# Antibody Fv design against a Lentisphaera MoaD/ThiS family protein

Target, a MoaD/ThiS family protein from Lentisphaera: MNCYHLQYFSLLGDFTKKSSEALNSEAQSPEELYAEIEQIYSFSYDKDKFRVAINDEFSDWNTALNDGDRIVFIPPVAGG

Starting Fv, with heavy chain (HC) and light chain (LC) each numbered sequentially: VH: EVQLQQSGPELVQPGASVKISCKTSGYTFTRYFMHWVKQSHGKSLEWIGGIIPEFGIPSYKQSFKDKATLTVDKSSSTAYMELNSLTSEDSAVYYCATKEDKYWGQGTLVTVSA VL: DILLTQSPAILSVSPGERVSFSCRASQSVYKNLHWFQQRINGSPRLLIEYANKLASGIPSRFSGSGSGTDFTLTINSVESEDIADYYCQQRVNEPITFGSGTKLEIK

In silico complex, binder last:
Amino acid sequence: MNCYHLQYFSLLGDFTKKSSEALNSEAQSPEELYAEIEQIYSFSYDKDKFRVAINDEFSDWNTALNDGDRIVFIPPVAGG
Amino acid sequence: EVQLQQSGPELVQPGASVKISCKTSGYTFTRYFMHWVKQSHGKSLEWIGGIIPEFGIPSYKQSFKDKATLTVDKSSSTAYMELNSLTSEDSAVYYCATKEDKYWGQGTLVTVSA
Amino acid sequence: DILLTQSPAILSVSPGERVSFSCRASQSVYKNLHWFQQRINGSPRLLIEYANKLASGIPSRFSGSGSGTDFTLTINSVESEDIADYYCQQRVNEPITFGSGTKLEIK
């Protein structure tokens, strides 16, 4: 069980009604974490439309997460 | 080698604006967030905000939301910070930093005269 | 905002002494606590990242410890080049915050 700090932009801010949150989770990767927030907030949106960043560095969806990591799911620019 | 080269010092009058540049080299500009930090004389470091260079998406500390504007030019690998409506409280050294604040620019002194 | 409280404001030690810097967070920052050195007229220099990981190029006399809210930077045997201000930083939540700093002086 780790605690992750999520920051939400654009669509995810709309889906979650939050700009950020601390989430206790057993997810081990951003892919698992994204699936968890889809379940929590009852939305479905293709994760491949986003880029994921861990601690201010863009990362792969299967990168291992650590306790206290800050995770951001970044939408592409509009019209892209 | 990673380098962050900031523009030179600014002496300006109250009410004016300045735009500080941070030209980067030696790494992939779009892979890492860029942070901007203020340091008033004899005081600690204060985070102003950051920007996601790939998309030009800024994030600001609330107290700087109406003071600072962060932008990037991906073609020149350069980040910019504009400070508006300057007062004596804005006199400080301003830094850019990247790669989880491992690399810092040399700082840009802004002095707001009466 | 996460407040980082550094104590003491000034440390005055002799060369060769062991010195420790304290940083206390107002809420848990896990291990996302980092230490910087700033010499006079210099830019901040990363010393320790993620509480206890020595940054590249930093001498082994520097070490860090702690997690949660209480953190310590230690210089095992102080050298004259270590005269500087030392800051802790958290990057778990925006706004990113720094401590007020501890000035290291050599007697």

Every structure and every effect on binding described here came from computation, not from experiment.

## The HC CDR1 and CDR2 loops and the LC loops

Trial 1 combined HC p.Tyr32Thr, p.Phe33Gly and p.Ile52Gln and was predicted to diminish binding. The replacements stripped aromatic bulk from CDR1 and made a hydrophobic CDR2 position polar. Neither this variant nor the starting Fv could be placed on the target with confidence, so contacts could not explain the difference. The starting Fv remained the working design.

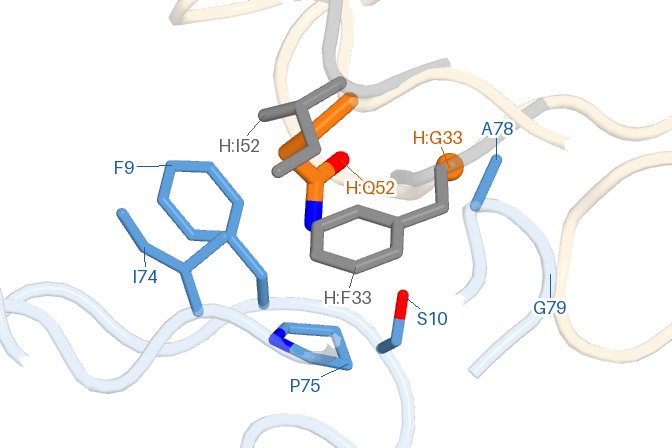
HC p.Phe33Gly and p.Ile52Gln near target Phe9, Ser10 and Ile74, with the old binder overlaid on the new pose, old side chains in gray, new ones in orange and target residues in blue. Throughout, dashed lines are the polar contacts of just the one model drawn; only those that persist from model to model count as bonds in the text.

In trial 2, HC p.His35Asn and p.Ile52Val, together with LC p.Arg91Glu, scored below the working design. The HC side chains became smaller, and a charge in LC CDR3 was reversed. The binding mode stayed uncertain, and no single replacement could be blamed.

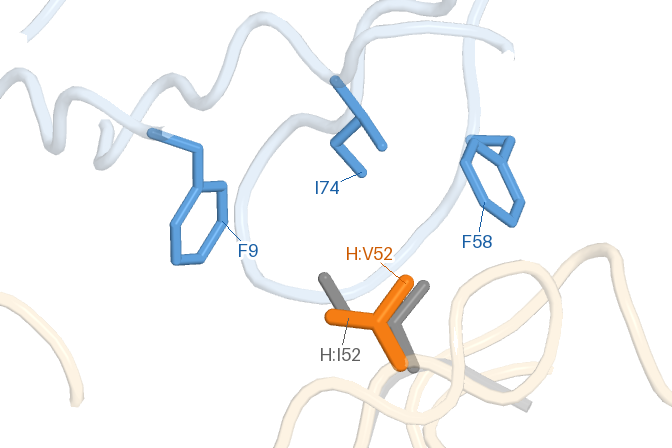
HC p.Ile52Val with target Phe9, Phe58 and Ile74.

Trial 3 introduced HC p.Arg31Pro, HC p.Glu54Arg and LC p.Tyr30His, a set expected to reduce affinity. Proline restricts a loop's backbone and cannot donate a backbone hydrogen bond, while arginine reversed the charge at HC 54. Without a dependable pose, it was unclear whether either mattered.

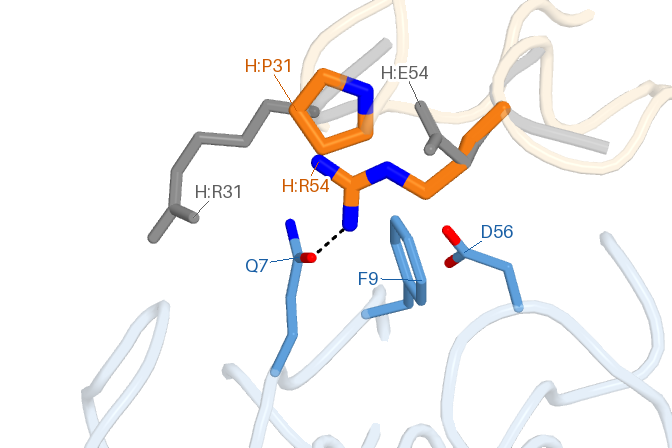
HC p.Arg31Pro and p.Glu54Arg near target Gln7, Phe9 and Asp56, with the old binder overlaid on the new pose.

LC p.Asn32Phe, tested alone in trial 4, was predicted to be deleterious. A small hydrogen-bonding amide in LC CDR1 gave way to a large nonpolar ring. The loss belonged to this replacement, although the unsettled model offered no structural reason for it.

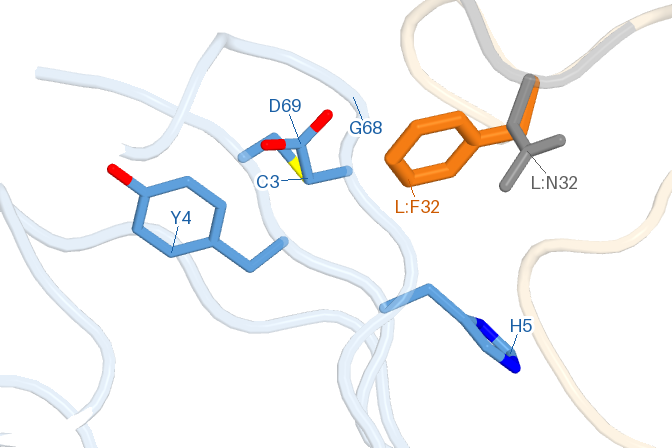
LC p.Asn32Phe near target Cys3, His5 and Gly68, with the old binder overlaid on the new pose.

Trial 5 rewrote part of HC CDR1 with p.Thr30Arg, p.Arg31Leu and p.Tyr32Val, and it scored below the working design. The positive charge moved back by one position, and aliphatic side chains followed it. Again there were no trustworthy contacts to interpret, and the starting sequence was retained.

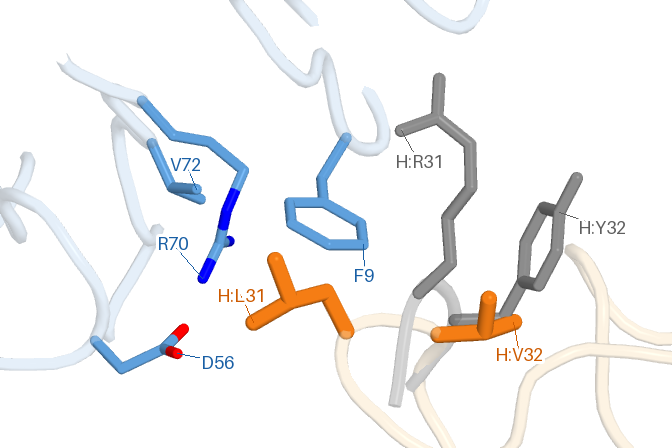
HC p.Arg31Leu and p.Tyr32Val near target Phe9, Asp56, Arg70 and Val72, with the old binder overlaid on the new pose.

## The CDR3 loops and their neighbours

Trial 6 made one replacement in LC CDR3, p.Arg91His, which was predicted to boost binding. The Fv now adopted a credible pose, with LC His91 hydrogen-bonded to target Arg70 and packed against it. An arginine here would probably have repelled Arg70, whereas a mostly neutral imidazole can accept a hydrogen bond and lie against the side chain. Charge may not have been the whole explanation, since glutamate had given no reliable pose in trial 2, albeit alongside other changes. This variant became the working design.

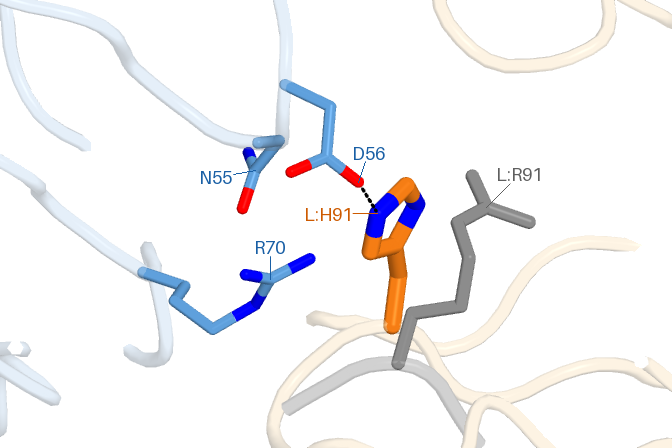
LC p.Arg91His with target Asn55, Asp56 and Arg70.

In trial 7, HC p.Pro58Ala, HC p.Glu100Asn and LC p.Asn93Ser were together expected to enhance affinity greatly. HC Glu100, in CDR3, had rested against target Asn55, while the new asparagine hydrogen-bonded to target Arg70. A neutral amide plausibly suited this spot because it could engage Arg70 without bringing negative charge near target Asp56. HC 58 and LC 93 made no consistent target contact before or after, but indirect contributions could not be excluded. All three replacements were carried forward.

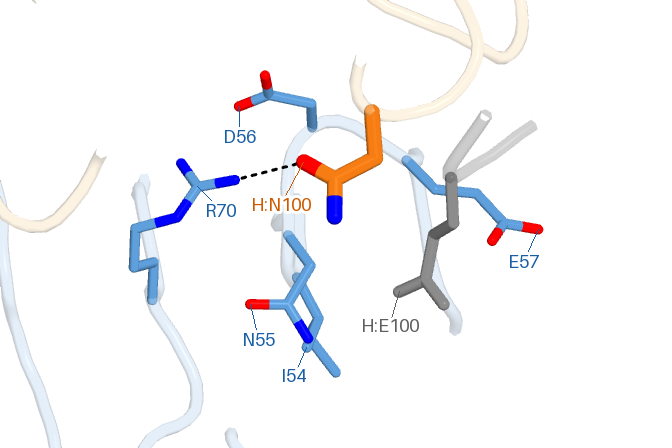
HC p.Glu100Asn with target Asn55, Asp56, Glu57 and Arg70.

Trial 8 brought together HC p.Arg31Ala, HC p.Asn100Asp and LC p.Tyr50Ser and was predicted to be damaging. HC Ala31 kept the backbone hydrogen bond to target Phe58 but lost the arginine's packing and salt bridge with target Glu57. HC Asp100 formed a salt bridge with target Arg70, yet sat close to the like charge of target Asp56. LC Ser50, in CDR2, no longer made the tyrosine's hydrogen bond to target Asn55. Elsewhere, the salt bridge between HC Glu54 and target Arg51 disappeared. The gain at Arg70 apparently did not offset these costs, and the set was dropped.

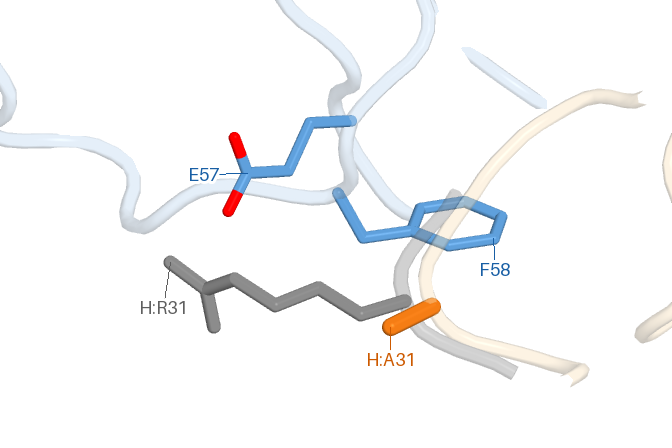
HC p.Arg31Ala with target Glu57 and Phe58.

## The HC loops and the target surface around Glu57 and Phe58

HC p.Arg31Gln, p.Phe33Lys and p.Phe55Ile, combined in trial 9, scored far below the working design. HC Gln31 hydrogen-bonded to the backbone of target Phe58 but gave up the salt bridge with Glu57. HC Phe33 had packed against target Ala53, Asp56, Phe58 and Ile74, whereas lysine kept only the packing and backbone hydrogen bond with Asp56. HC Phe55 had spanned target Arg51, Phe58, Ile74 and Pro76, but isoleucine reached only Ile74. The broad rings probably covered this largely nonpolar patch in a way that a flexible charged chain and a shorter branched one could not.

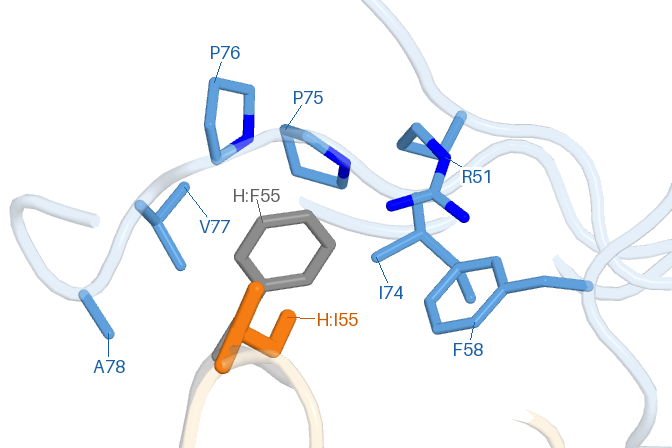
HC p.Phe55Ile with target Arg51, Phe58, Ile74 and Pro76.

Trial 10 tested HC p.Asn100Tyr by itself, and the replacement was expected to reduce affinity. Tyrosine packed against target Asn55 and Glu57 and hydrogen-bonded to Glu57, but the bond to target Arg70 was gone. HC Phe55 also shifted from target Pro76 to Val77. The result suggested that a compact link to Arg70 was worth more than the extra surface of a ring, and Asn100 stayed.

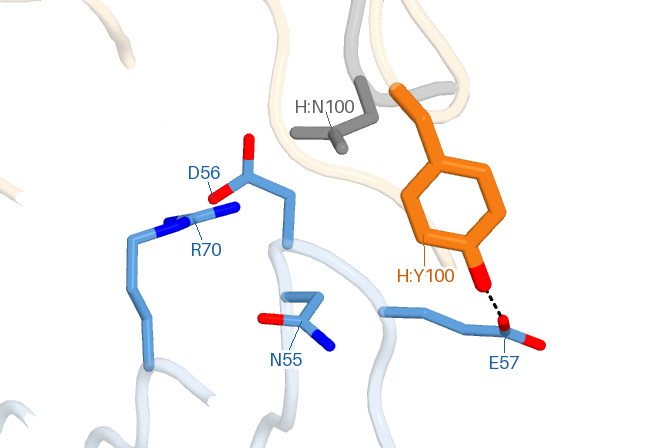
HC p.Asn100Tyr with target Asn55, Asp56, Glu57 and Arg70.

In trial 11, the combination of HC p.Tyr32Leu, p.Asp101Ile and p.Lys102Ala was predicted to be advantageous. HC Leu32 preserved the packing against target Glu57 while losing the tyrosine's hydrogen bond to it. The two CDR3 positions had no persistent target contact in either form. Removing their charges might have altered the loop that presented HC Asn100, but the contacts did not account for the gain. All three replacements entered the working design.

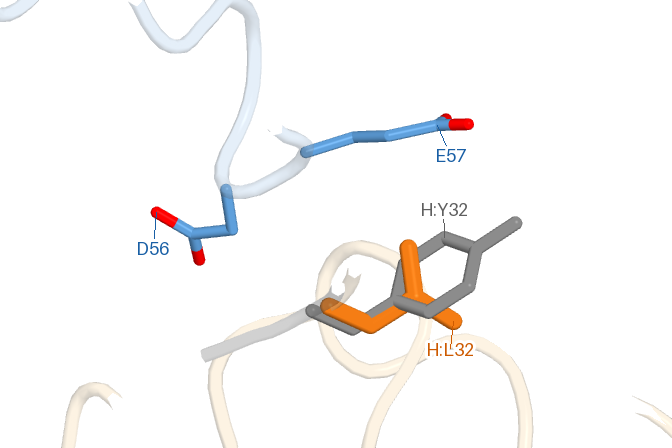
HC p.Tyr32Leu with target Asp56 and Glu57.

Trial 12 comprised HC p.Phe33Ala, HC p.Asn100Lys and LC p.Tyr50Val and was predicted to diminish binding sharply. The pose itself became unreliable. In the working design, HC Phe33 packed against target Ala53, Asp56, Phe58 and Val72, HC Asn100 bonded to Arg70, and LC Tyr50 bonded to Asn55. Alanine could hardly have filled the ring's space, and lysine may have repelled Arg70, but their separate effects were unresolved.

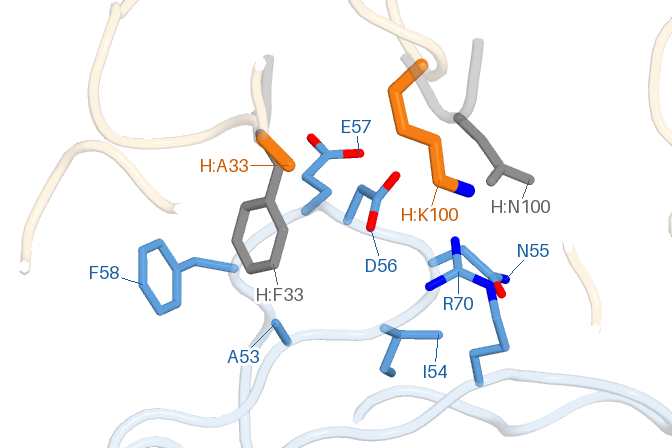
HC p.Phe33Ala and p.Asn100Lys with target Ala53, Asn55, Asp56, Phe58 and Arg70.

With HC p.Phe33Thr, p.Phe55Tyr and p.Lys99Trp, trial 13 scored far below the working design. This variant also lacked a convincing pose. Threonine removed the ring at HC 33, tyrosine added a hydroxyl where HC Phe55 had met target Arg51, Phe58 and Ile74, and bulky tryptophan replaced a lysine that only grazed target Glu57. Loss of Phe33 was a recurring feature of the large predicted declines, though it was never tested alone.

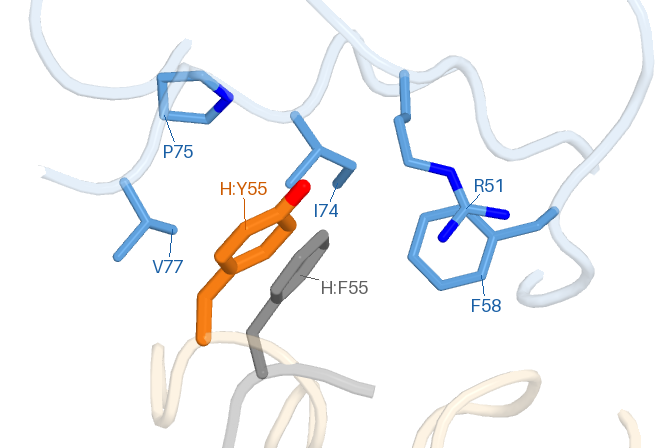
HC p.Phe55Tyr with target Arg51, Phe58, Ile74 and Val77.

## LC CDR2 and the HC loops

Trial 14 consisted of LC p.Tyr50Phe, which was predicted to be neutral. Without the hydroxyl, the hydrogen bond to target Asn55 was lost, and the ring only brushed Asn55 and Gly68. That bond therefore appeared to contribute little, perhaps because water could serve as an equally good partner. The working design kept its tyrosine.

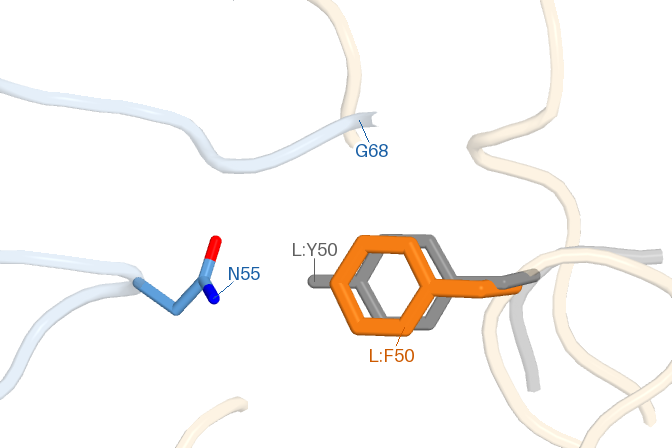
LC p.Tyr50Phe with target Asn55 and Gly68.

In trial 15, HC p.Leu32Phe, p.Phe55Leu and p.Asn100Ala were jointly predicted to be deleterious. HC Phe32 packed against target Glu57 as leucine had. HC Leu55 retained target Ile74 but lost Arg51 and Phe58, echoing isoleucine in trial 9. HC Ala100 could not bond to target Arg70 and made only glancing contact with Asn55, while HC Phe33 lost its packing on target Val72. The changes at HC 55 and 100 were the likelier causes, and the set was not kept.

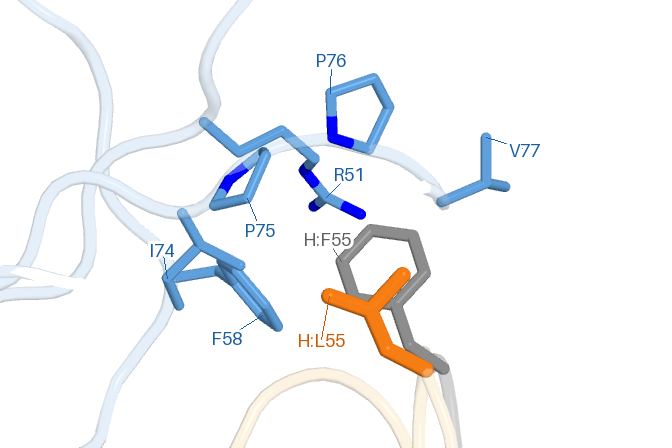
HC p.Phe55Leu with target Arg51, Phe58 and Ile74.

## The interface as a whole

The best design was the one from trial 11, which had a confidently modelled interface and scored far above the starting Fv. It carried HC p.Tyr32Leu, p.Pro58Ala, p.Glu100Asn, p.Asp101Ile and p.Lys102Ala, with LC p.Arg91His and p.Asn93Ser.

Final sequence: VH: EVQLQQSGPELVQPGASVKISCKTSGYTFTRLFMHWVKQSHGKSLEWIGGIIPEFGIASYKQSFKDKATLTVDKSSSTAYMELNSLTSEDSAVYYCATKNIAYWGQGTLVTVSA VL: DILLTQSPAILSVSPGERVSFSCRASQSVYKNLHWFQQRINGSPRLLIEYANKLASGIPSRFSGSGSGTDFTLTINSVESEDIADYYCQQHVSEPITFGSGTKLEIK

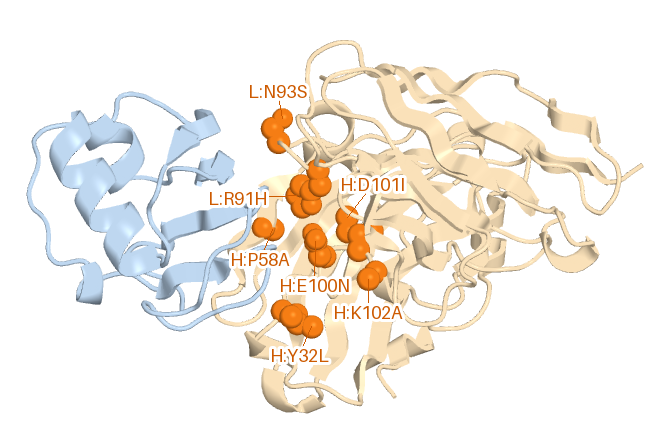
The final complex, with the target in pale blue, the binder in pale orange and side chains that differ from the start as orange spheres.

At target Arg70, the predictions favored compact, neutral hydrogen-bonding partners: histidine at LC 91 and asparagine at HC 100. On the patch formed by target Ala53, Phe58, Val72 and Ile74, they favored phenylalanine at HC 33 and 55, although the evidence came from combined replacements. Nearby, HC Ile52 and Ile57 packed on target Phe58 and Val77, respectively.

Complementary polar groups surrounded this patch in the model. HC Arg31 paired with target Glu57, HC Glu54 with Arg51, and HC His35 with Asp56, while the backbones of HC 31 and 33 bonded to those of target Phe58 and Asp56. LC Tyr30 and Val92 packed around target His5, and LC Asn32 bonded to the backbone of target Gly68. The hydroxyls of HC Tyr32 and LC Tyr50 appeared dispensable.

The predictions argued against arginine at LC 91, charge or bulk at HC 100, and phenylalanine at LC 32. They also disfavored designs that gave up HC Arg31 or replaced the phenylalanine at HC 33 or 55.